# Side-chain changes in a nanobody modelled against a HIRAN domain-containing protein

The target was a HIRAN domain-containing protein from *Pelagibacterium luteolum*.

Target sequence: MAFAAGGAAPAFASTVRSARSWEMATYVCNTDNCALPPVAGANLTLSPDPSRAYDTQSVLLEHNGQKLGYLPRHIGHLVSGMLSLGIPIEAQVRRVRTAPRLKIDIALKASA

Starting nanobody, numbered sequentially along the chain: QVQLQESGGGLVQAGGSLRLSCAASGSIFSRSVMGWYRQAPGKQRELVAVIQGSISNYADSVKGRFTISRDNAKNTVYLQMDSLRPEDTAVYYCNAFTLGPPYKNYWGQGTQVTVSS

Predicted starting complex, target first:
């Protein structure tokens, strides 16, 4: 019989437990193909998209497998780089306005 | 005017060390995520290391060999590069992403690092 050693392996993700983080207010670009807008509070998936012809450092935003759009170019470049280093970045919808056109405001939070 | 100035590049044999420096204006330095990128011939520029405050993060390819650090009194960021390999050969760029508003990127002119086998 093998007992699970409830070993207290030390947390190795030293940067994950830092109290130092930044937050950035931004928005979703390129929402023309967003069929189902998210609701405020929704957590979004950030996915680097090197296949995008005009911006190989772009970051795609998705919710429940649905494409919402992309981060603004200069912010996407920073975020893409940080994701490539394994830095966790969270994206959360702050506000959605559907008229006169779809606008999705978001917060980005990085734990360094 | 130059807002970021790199120095410290050069030619070094594999296994050797170099220290890169990036001097920034105080207003950029205090408000920015500072980082080092590199670009080898024919490749896209890649983020190598980033520092904000006392927290640093590294690309897997350089972990344990490179160390990013900062000197707040001199508004300077360093990249200590140890155990250099030929594949580290690239132009190294200092970057500052100012946490806004406005959010702005600043780039240095780059410094060449060449690692011979």
């Amino acid at each position: 019989m093998a007992f699970a050693a409830g070993g207290a392996a030390p947390a190795f993700a030293s940067t994950v437990r830092s109290a130092r983080s930044w937050e950035m207010a931004t928005y979703v670009c390129n929402t023309d193909n967003c069929a189902l807008p998210p609701v405020a509070g929704a957590n979004l998936t950030l996915s680097p998209d090197p296949s995008r012809a005009y911006d190989t450092q772009s970051v795609l935003l998705e919710h429940n497998g649905q494409k919402l759009g992309y981060l603004p170019r200069h912010i996407g470049h920073l975020v893409s780089g940080m994701l490539s280093l394994g830095i966790p970045i969270e994206a959360q919808v702050r506000r959605v306005r559907t008229a006169p056109r779809l606008k999705i405001d978001i917060a980005l939070k990085a734990s360094a | 005017q130059v807002q970021l100035q790199e120095s410290g590049g050069g030619l070094v044999q594999a296994g050797g060390s170099l220290r890169l420096s990036c001097a920034a204006s105080g207003s950029i330095f205090s408000r920015s995520v500072m980082g080092w990128y590199r670009q080898a011939p024919g490749k896209q520029r890649e983020l190598v290391a980033v520092i904000q405050g006392s927290i640093s993060n590294y690309a897997d390819s350089v972990k344990g060999r490179f160390t990013i650090s900062r000197d707040n009194a001199k508004n300077t960021v360093y990249l200590q590069m140890d155990s250099l390999r030929p594949e580290d050969t690239a132009v190294y760029y200092c970057n500052a992403f100012t946490l806004g508003p406005p959010y702005k990127n600043y780039w240095g002119q780059g410094t060449q690092v060449t690692v011979s086998s």

All structures and shifts in binding described here were predicted by computation, and none was measured.

## 1. Asparagine 57 to leucine

With the starting nanobody as the template, changing asparagine 57 to leucine was computed to be strongly unfavorable. Asn57, in CDR2, had rested against the target's Leu85 and Ile87. Leucine might seem a natural partner for these nonpolar residues, but the mutant could not be placed reliably on the target, and the old contacts did not explain why.

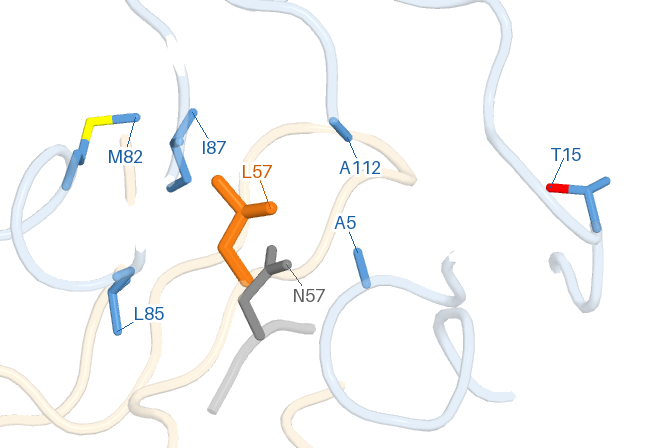
Asparagine 57 to leucine near the target's Met82, Leu85 and Ile87, with the old side chain gray, the new one orange and target residues blue. These views use one predicted model apiece and draw its polar contacts as dashes; the text goes by what most predictions agree on, which may be fewer bonds.

## 2. Isoleucine 55 to leucine

The change of isoleucine 55 to leucine was also computed to be highly unfavorable. Ile55 of CDR2 had touched the target's Ala112, whereas the mutant had no dependable binding mode. The two residues are isomers, so side-chain shape, particularly branching next to the backbone, probably mattered.

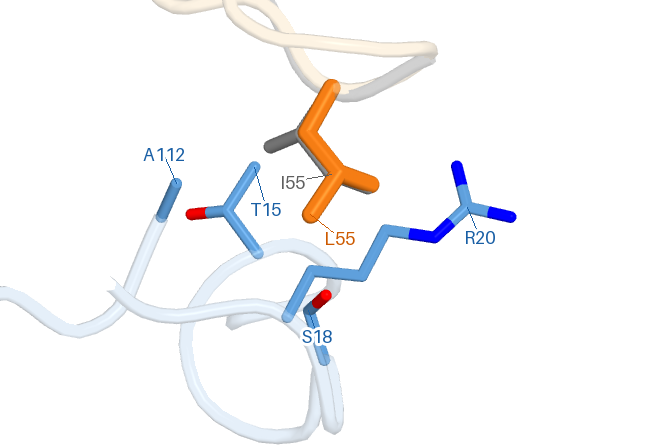
Isoleucine 55 to leucine, overlaid on the template's pose near the target's Arg20 and Ala112.

## 3. Valine 50 to tyrosine

For valine 50 to tyrosine, the computed effect was large and unfavorable. Val50 of CDR2 had lain against Leu85 on a target helix. No trustworthy complex emerged for the mutant, perhaps because an aromatic ring needed more room than this site offered.

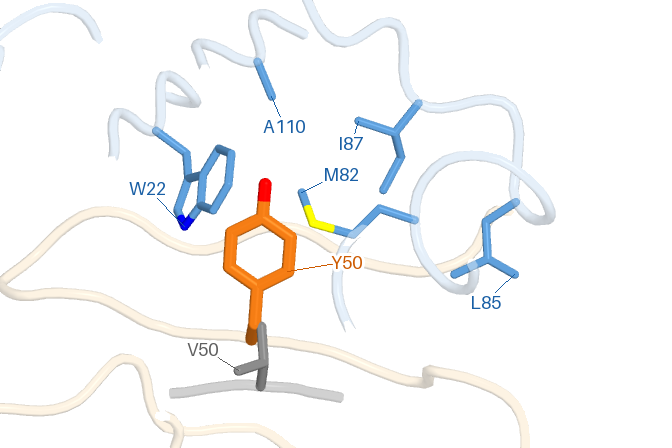
Valine 50 to tyrosine among the target's Trp22, Met82, Leu85 and Ile87.

## 4. Valine 33 to alanine

Shortening valine 33 to alanine was computed to be very unfavorable. This CDR1 residue had leaned on Trp22 in a target strand, and with alanine the nanobody's placement became uncertain. Losing two methyl groups plausibly removed nonpolar support for the tryptophan ring.

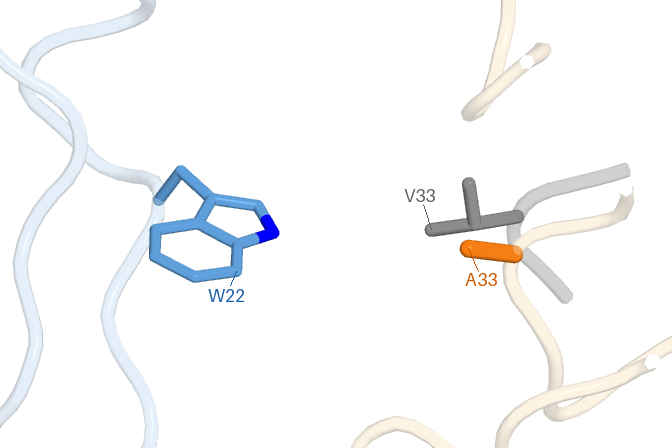
Valine 33 to alanine beside the target's Trp22.

## 5. Asparagine 105 to arginine

A strongly unfavorable result was computed for asparagine 105 to arginine. Asn105, in CDR3, had only grazed the target's His74, and the mutant yielded no reliable pose. So light a contact explained little, although a long, positive side chain may have been poorly suited to the neighborhood of the target's Arg73.

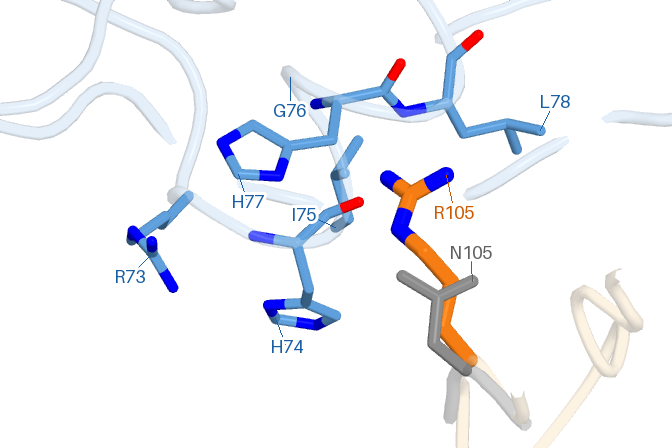
Asparagine 105 to arginine, overlaid on the template's pose near the target's Arg73, His74 and His77.

## 6. Tyrosine 103 to asparagine

Changing tyrosine 103 to asparagine was computed to be favorable, and this mutant became the template. Tyr103 of CDR3 had rested on the target's Met24. Asparagine preserved that contact and added a hydrogen bond to the backbone of the target's Ala25. A short amide was apparently better placed than a long phenol to satisfy the polar groups along this strand.

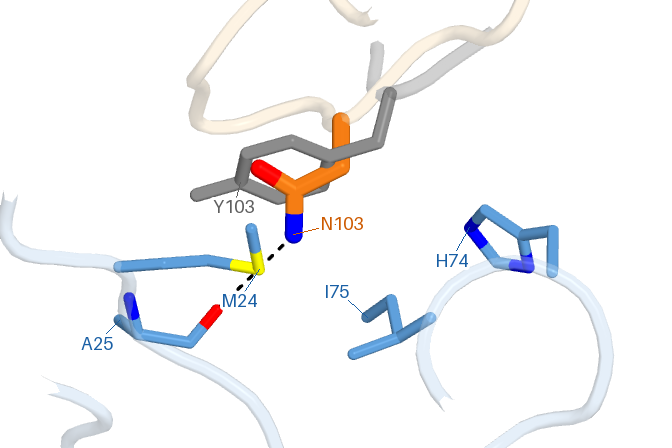
Tyrosine 103 to asparagine with the target's Met24, Ala25, His74 and Ile75.

## 7. Glycine 53 to tyrosine

On the new template, glycine 53 to tyrosine was computed to be highly unfavorable. Gly53, in CDR2, had made no persistent contact with the target, yet the mutant could not be docked with confidence. The large ring may have crowded the interface or distorted the loop.

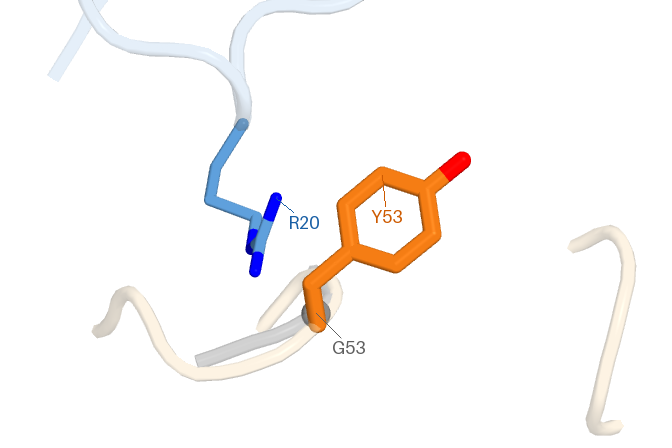
Glycine 53 to tyrosine, overlaid on the template's pose near the target's Arg20.

## 8. Glycine 53 to serine

The change of glycine 53 to serine was computed to be essentially neutral, and the template kept glycine. Serine formed a hydrogen bond to the target's Arg20 where glycine had offered none. The position evidently tolerated a small side chain, but the bond brought no clear predicted gain, possibly because it only replaced bonds to water.

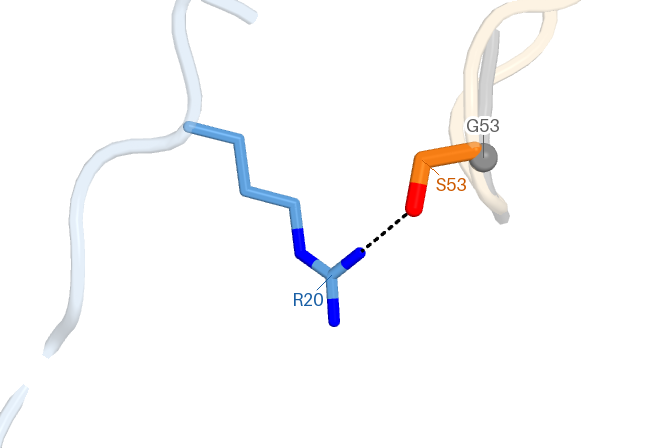
Glycine 53 to serine beside the target's Arg20.

## 9. Phenylalanine 97 to isoleucine

Phenylalanine 97 to isoleucine was computed to be strongly favorable and was carried forward. Both side chains at this CDR3 position touched the target's Met24, His74, Ile75 and Leu78, so the differences appeared elsewhere. The nanobody's Leu99 gained a backbone-to-backbone hydrogen bond with the target's Ala25, Asn103 gained a hydrogen bond to Thr26, and Ile55 reached Ser21, while Val50 lost contact with Leu85. The smaller residue probably let CDR3 settle closer to the target strand while still filling the nonpolar patch.

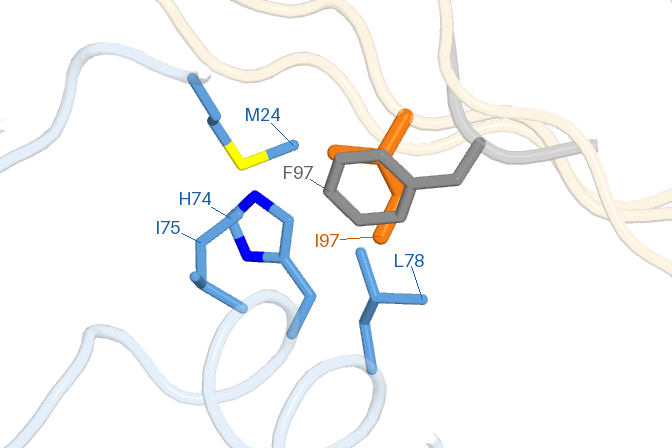
Phenylalanine 97 to isoleucine among the target's Met24, His74, Ile75 and Leu78.

## 10. Asparagine 103 to tyrosine

Returning asparagine 103 to tyrosine was computed to be very unfavorable. In the template, Asn103 lay against the target's Met24 and Ile75, hydrogen-bonded to Thr26 and the Ala25 backbone, and bonded through its own backbone to His74. With tyrosine, no credible pose remained. In agreement with mutant 6, the compact amide seemed to fit a polar network that the ring could not reproduce.

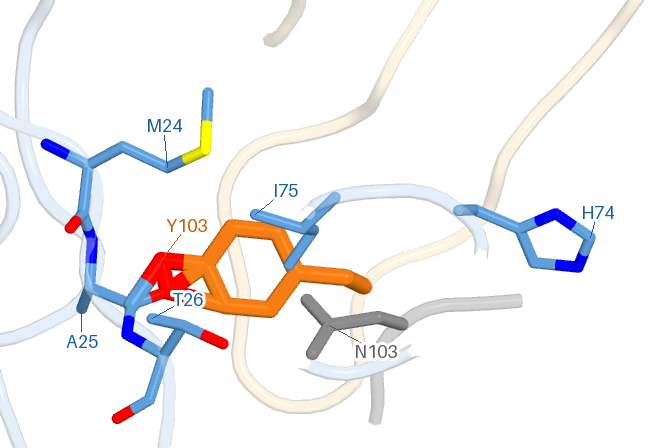
Asparagine 103 to tyrosine with the target's Met24, Ala25, Thr26, His74 and Ile75.

## 11. Valine 33 to isoleucine

An unfavorable effect was computed for valine 33 to isoleucine. The larger residue kept valine's contact with the target's Trp22 and also reached Leu78, so no lost contact accounted for the result. Together with the alanine mutant, it suggested a site sized for valine, with a heavier penalty for too little bulk than for a little too much.

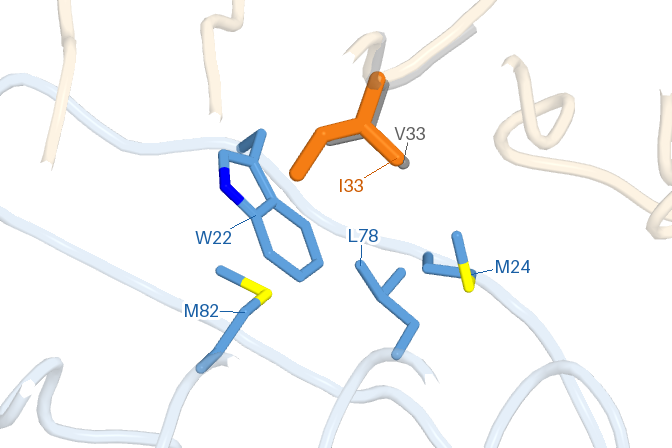
Valine 33 to isoleucine near the target's Trp22, Met24, Leu78 and Met82.

## 12. Isoleucine 55 to glutamine and leucine 99 to methionine

Made together, isoleucine 55 to glutamine and leucine 99 to methionine were computed to be unfavorable. Ile55 had spanned the target's Arg20, Ser21, Trp22 and Ala112, but glutamine retained only Ala112. In CDR3, Met99 kept leucine's contact with the target's Trp22 and its backbone bond to Ala25 but lost Met24. The nanobody's Val33 gained Leu78. Both flexible replacements seemed to cover the strand less well than the branched originals, though their individual effects could not be separated.

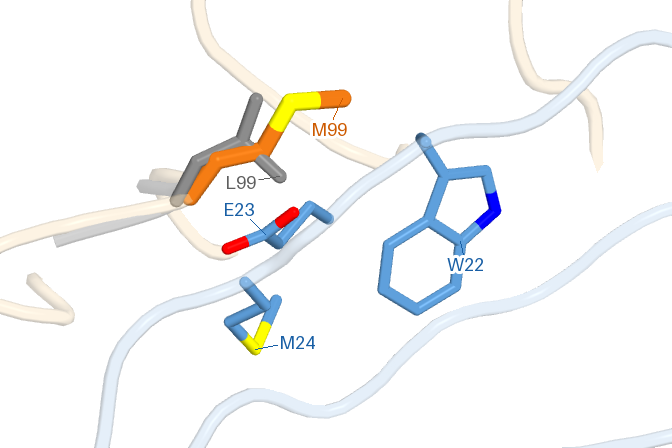
Leucine 99 to methionine beside the target's Trp22, Glu23 and Met24.

## 13. Glutamine 52 to valine

Glutamine 52 to valine made no appreciable computed difference and was not retained. Either residue at this CDR2 position lay against the target's Trp22. In the mutant, the nanobody's Val33 also reached Leu78 and Ile55 reached Ser111. The glutamine amide thus appeared dispensable, provided that some side chain still covered the tryptophan.

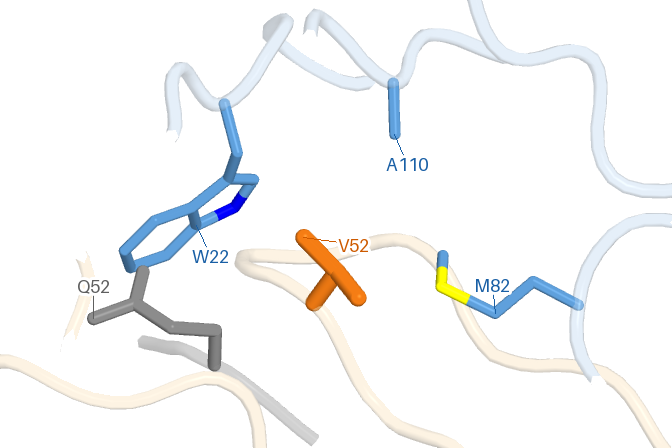
Glutamine 52 to valine near the target's Trp22, Met82 and Ala110.

## 14. Asparagine 57 to aspartate

Changing asparagine 57 to aspartate was computed to be strongly unfavorable. Asn57 had been in contact with the target's Ile87, and the mutant found no convincing pose. A charge beside a nonpolar residue can be costly, but leucine had also fared badly here. The position may therefore have needed the neutral amide specifically, although no hydrogen bond to the target supported that idea.

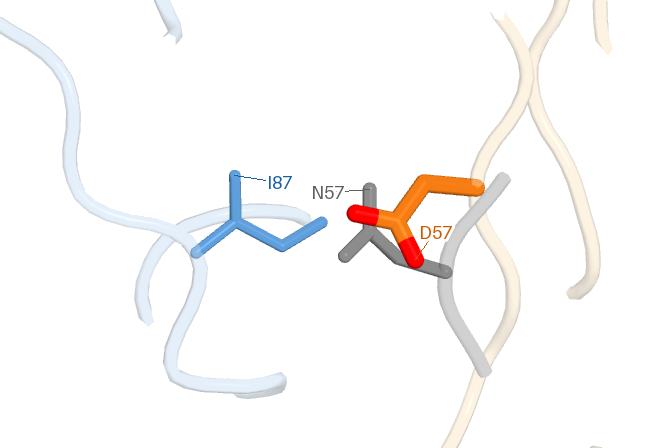
Asparagine 57 to aspartate beside the target's Ile87.

## 15. Alanine 59 to phenylalanine

For alanine 59 to phenylalanine, the computed outcome was highly unfavorable. Ala59, at the end of CDR2, had just brushed the target's Leu85, and the mutant could not be positioned reliably. That faint contact probably did not signal enough free space for a phenyl ring.

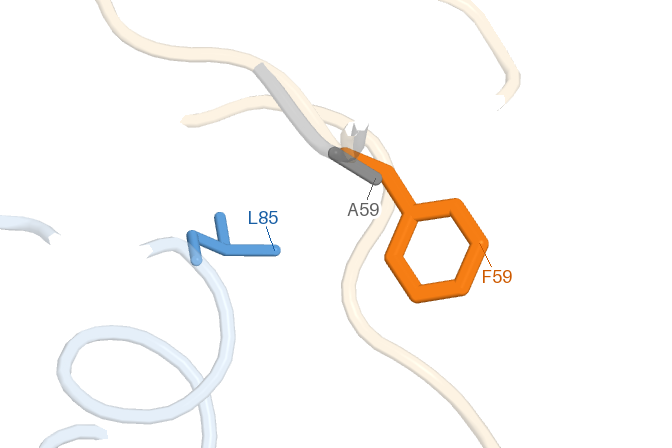
Alanine 59 to phenylalanine, overlaid on the template's pose near the target's Leu85.

## 16. Serine 54 to threonine and tyrosine 58 to threonine

The paired CDR2 changes serine 54 to threonine and tyrosine 58 to threonine were computed to be favorable, and both entered the template. Ser54 had hydrogen-bonded to the target's Arg20, which Thr54 only skimmed. Position 58 stayed at the fringe of the target's Leu85, and the nanobody's Val33 gained a contact with Leu78. That contact had also appeared in unfavorable and neutral mutants, so the improvement was not readily explained, and neither threonine could be credited alone.

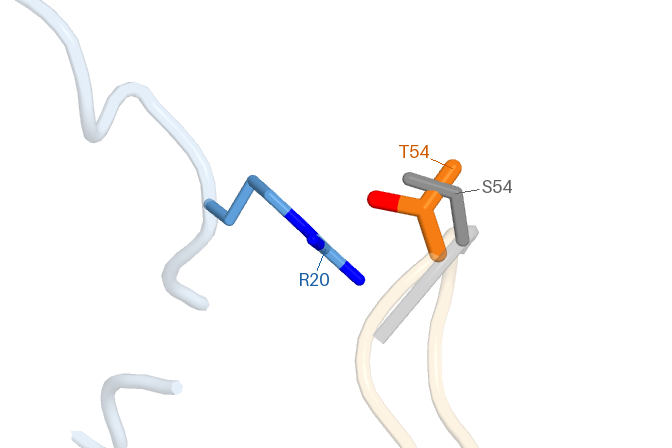
Serine 54 to threonine beside the target's Arg20.

## 17. Alanine 59 to phenylalanine

Repeated on the updated template, alanine 59 to phenylalanine was again computed to be very unfavorable. Alanine had lightly touched the target's Leu85, whereas phenylalanine met Ser21, Trp22 and Ala110, with the nanobody in a different pose. These contacts belonged to another binding mode, consistent with a ring that did not fit the original one.

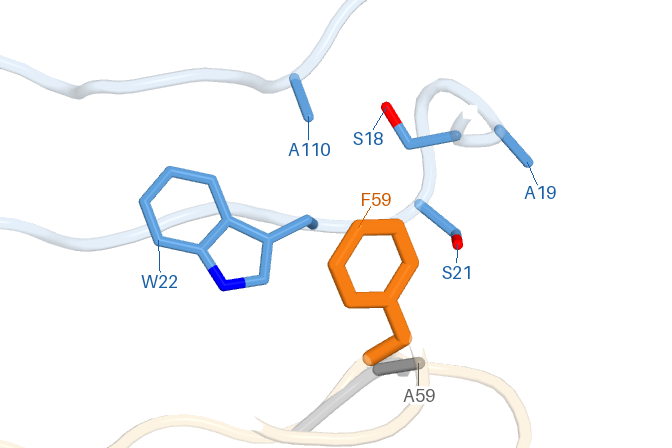
Alanine 59 to phenylalanine, with the template overlaid on the mutant's pose near the target's Ser21, Trp22 and Ala110.

## 18. Isoleucine 97 to phenylalanine

Reverting isoleucine 97 to phenylalanine carried a large, unfavorable computed effect. The ring kept isoleucine's contacts with the target's Met24, His74 and Leu78 and added Ile75, while the nanobody's Ile55 gained Ile87 and Ala110. However, Val33 lost the target's Trp22, and hydrogen bonds were lost from framework Gln44 to Thr56 and from the Arg45 backbone to Gln57. As mutant 9 had suggested, the bulkier residue seemed to disturb how the whole nanobody was seated.

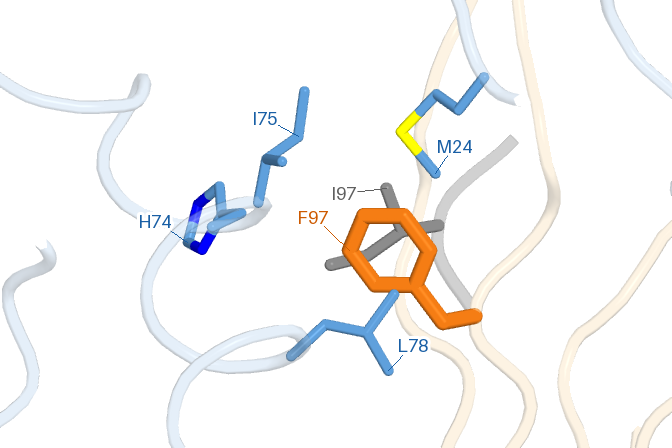
Isoleucine 97 to phenylalanine among the target's Met24, His74, Ile75 and Leu78.

## 19. Glycine 100 to arginine

The change of glycine 100 to arginine was computed to be favorable and was kept. Like glycine, arginine at this CDR3 position made only glancing contact with the target's Ala25, and no salt bridge appeared. The neighboring Pro101 came to rest on Ala25, while the nanobody's Val33 lost Leu78 and Asn103 lost Met24. The benefit may have been indirect, since replacing glycine restricts a loop's conformations.

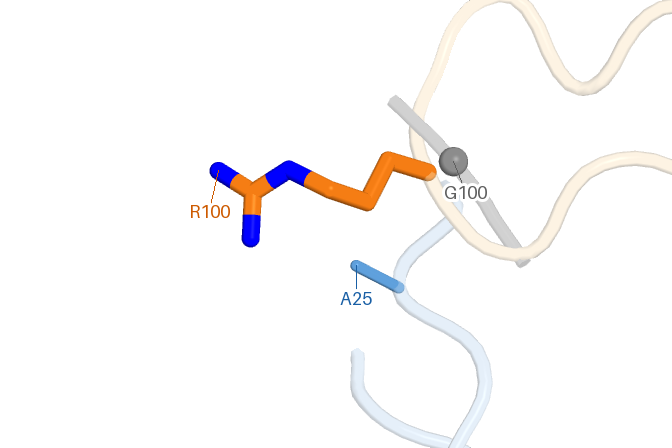
Glycine 100 to arginine beside the target's Ala25.

## The final design and the target's preferences

Mutant 19 was the best design overall, with a confidently modelled interface and predicted binding far more favorable than at the start. It differed from the starting nanobody by Thr54, Thr58, Ile97, Arg100 and Asn103.

Final sequence: QVQLQESGGGLVQAGGSLRLSCAASGSIFSRSVMGWYRQAPGKQRELVAVIQGTISNTADSVKGRFTISRDNAKNTVYLQMDSLRPEDTAVYYCNAITLRPPNKNYWGQGTQVTVSS

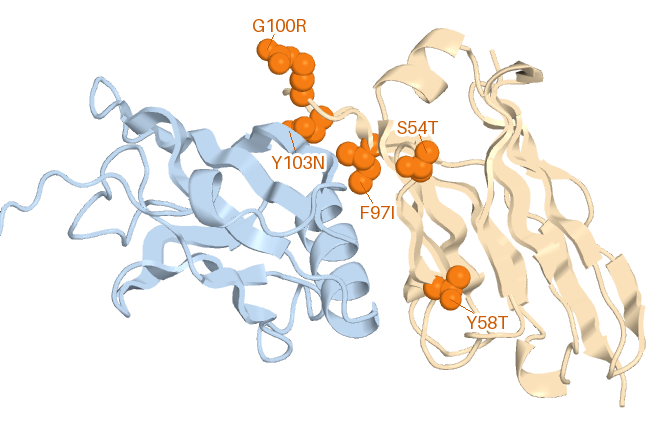
The final complex, with the target pale blue, the nanobody pale orange and side chains that differ from the start as orange spheres.

The predictions favored compact, branched nonpolar side chains at the center of the interface. The nanobody's Val33, Ile55 and Leu99 gathered around the target's Trp22, along with position 52, where glutamine and valine served about equally. Ile97 fitted between Met24 on the target strand and His74 and Leu78 on the helix. Farther along the target, Leu47 covered Gly81, Met82 and Leu85, Ala59 met Leu85, and Asn57 met Ile87.

For polar recognition, the models favored a short amide at nanobody position 103, bonded to the target's Ala25 and Thr26 alongside the backbone pairing of Leu99 with Ala25. Framework residues Gln44 and Arg45 bonded to the target's Thr56 and Gln57. Arginine at nanobody position 100 and the threonine pair at 54 and 58 were also preferred, for less certain reasons.

The predictions argued against aromatic rings at nanobody positions 50, 53, 59, 97 and 103, against alanine or isoleucine at 33, and against leucine at 55, leucine or aspartate at 57 and arginine at 105. Overall, they favored side chains sized to let CDR3 lie close along the target strand over larger ones that merely added local contacts.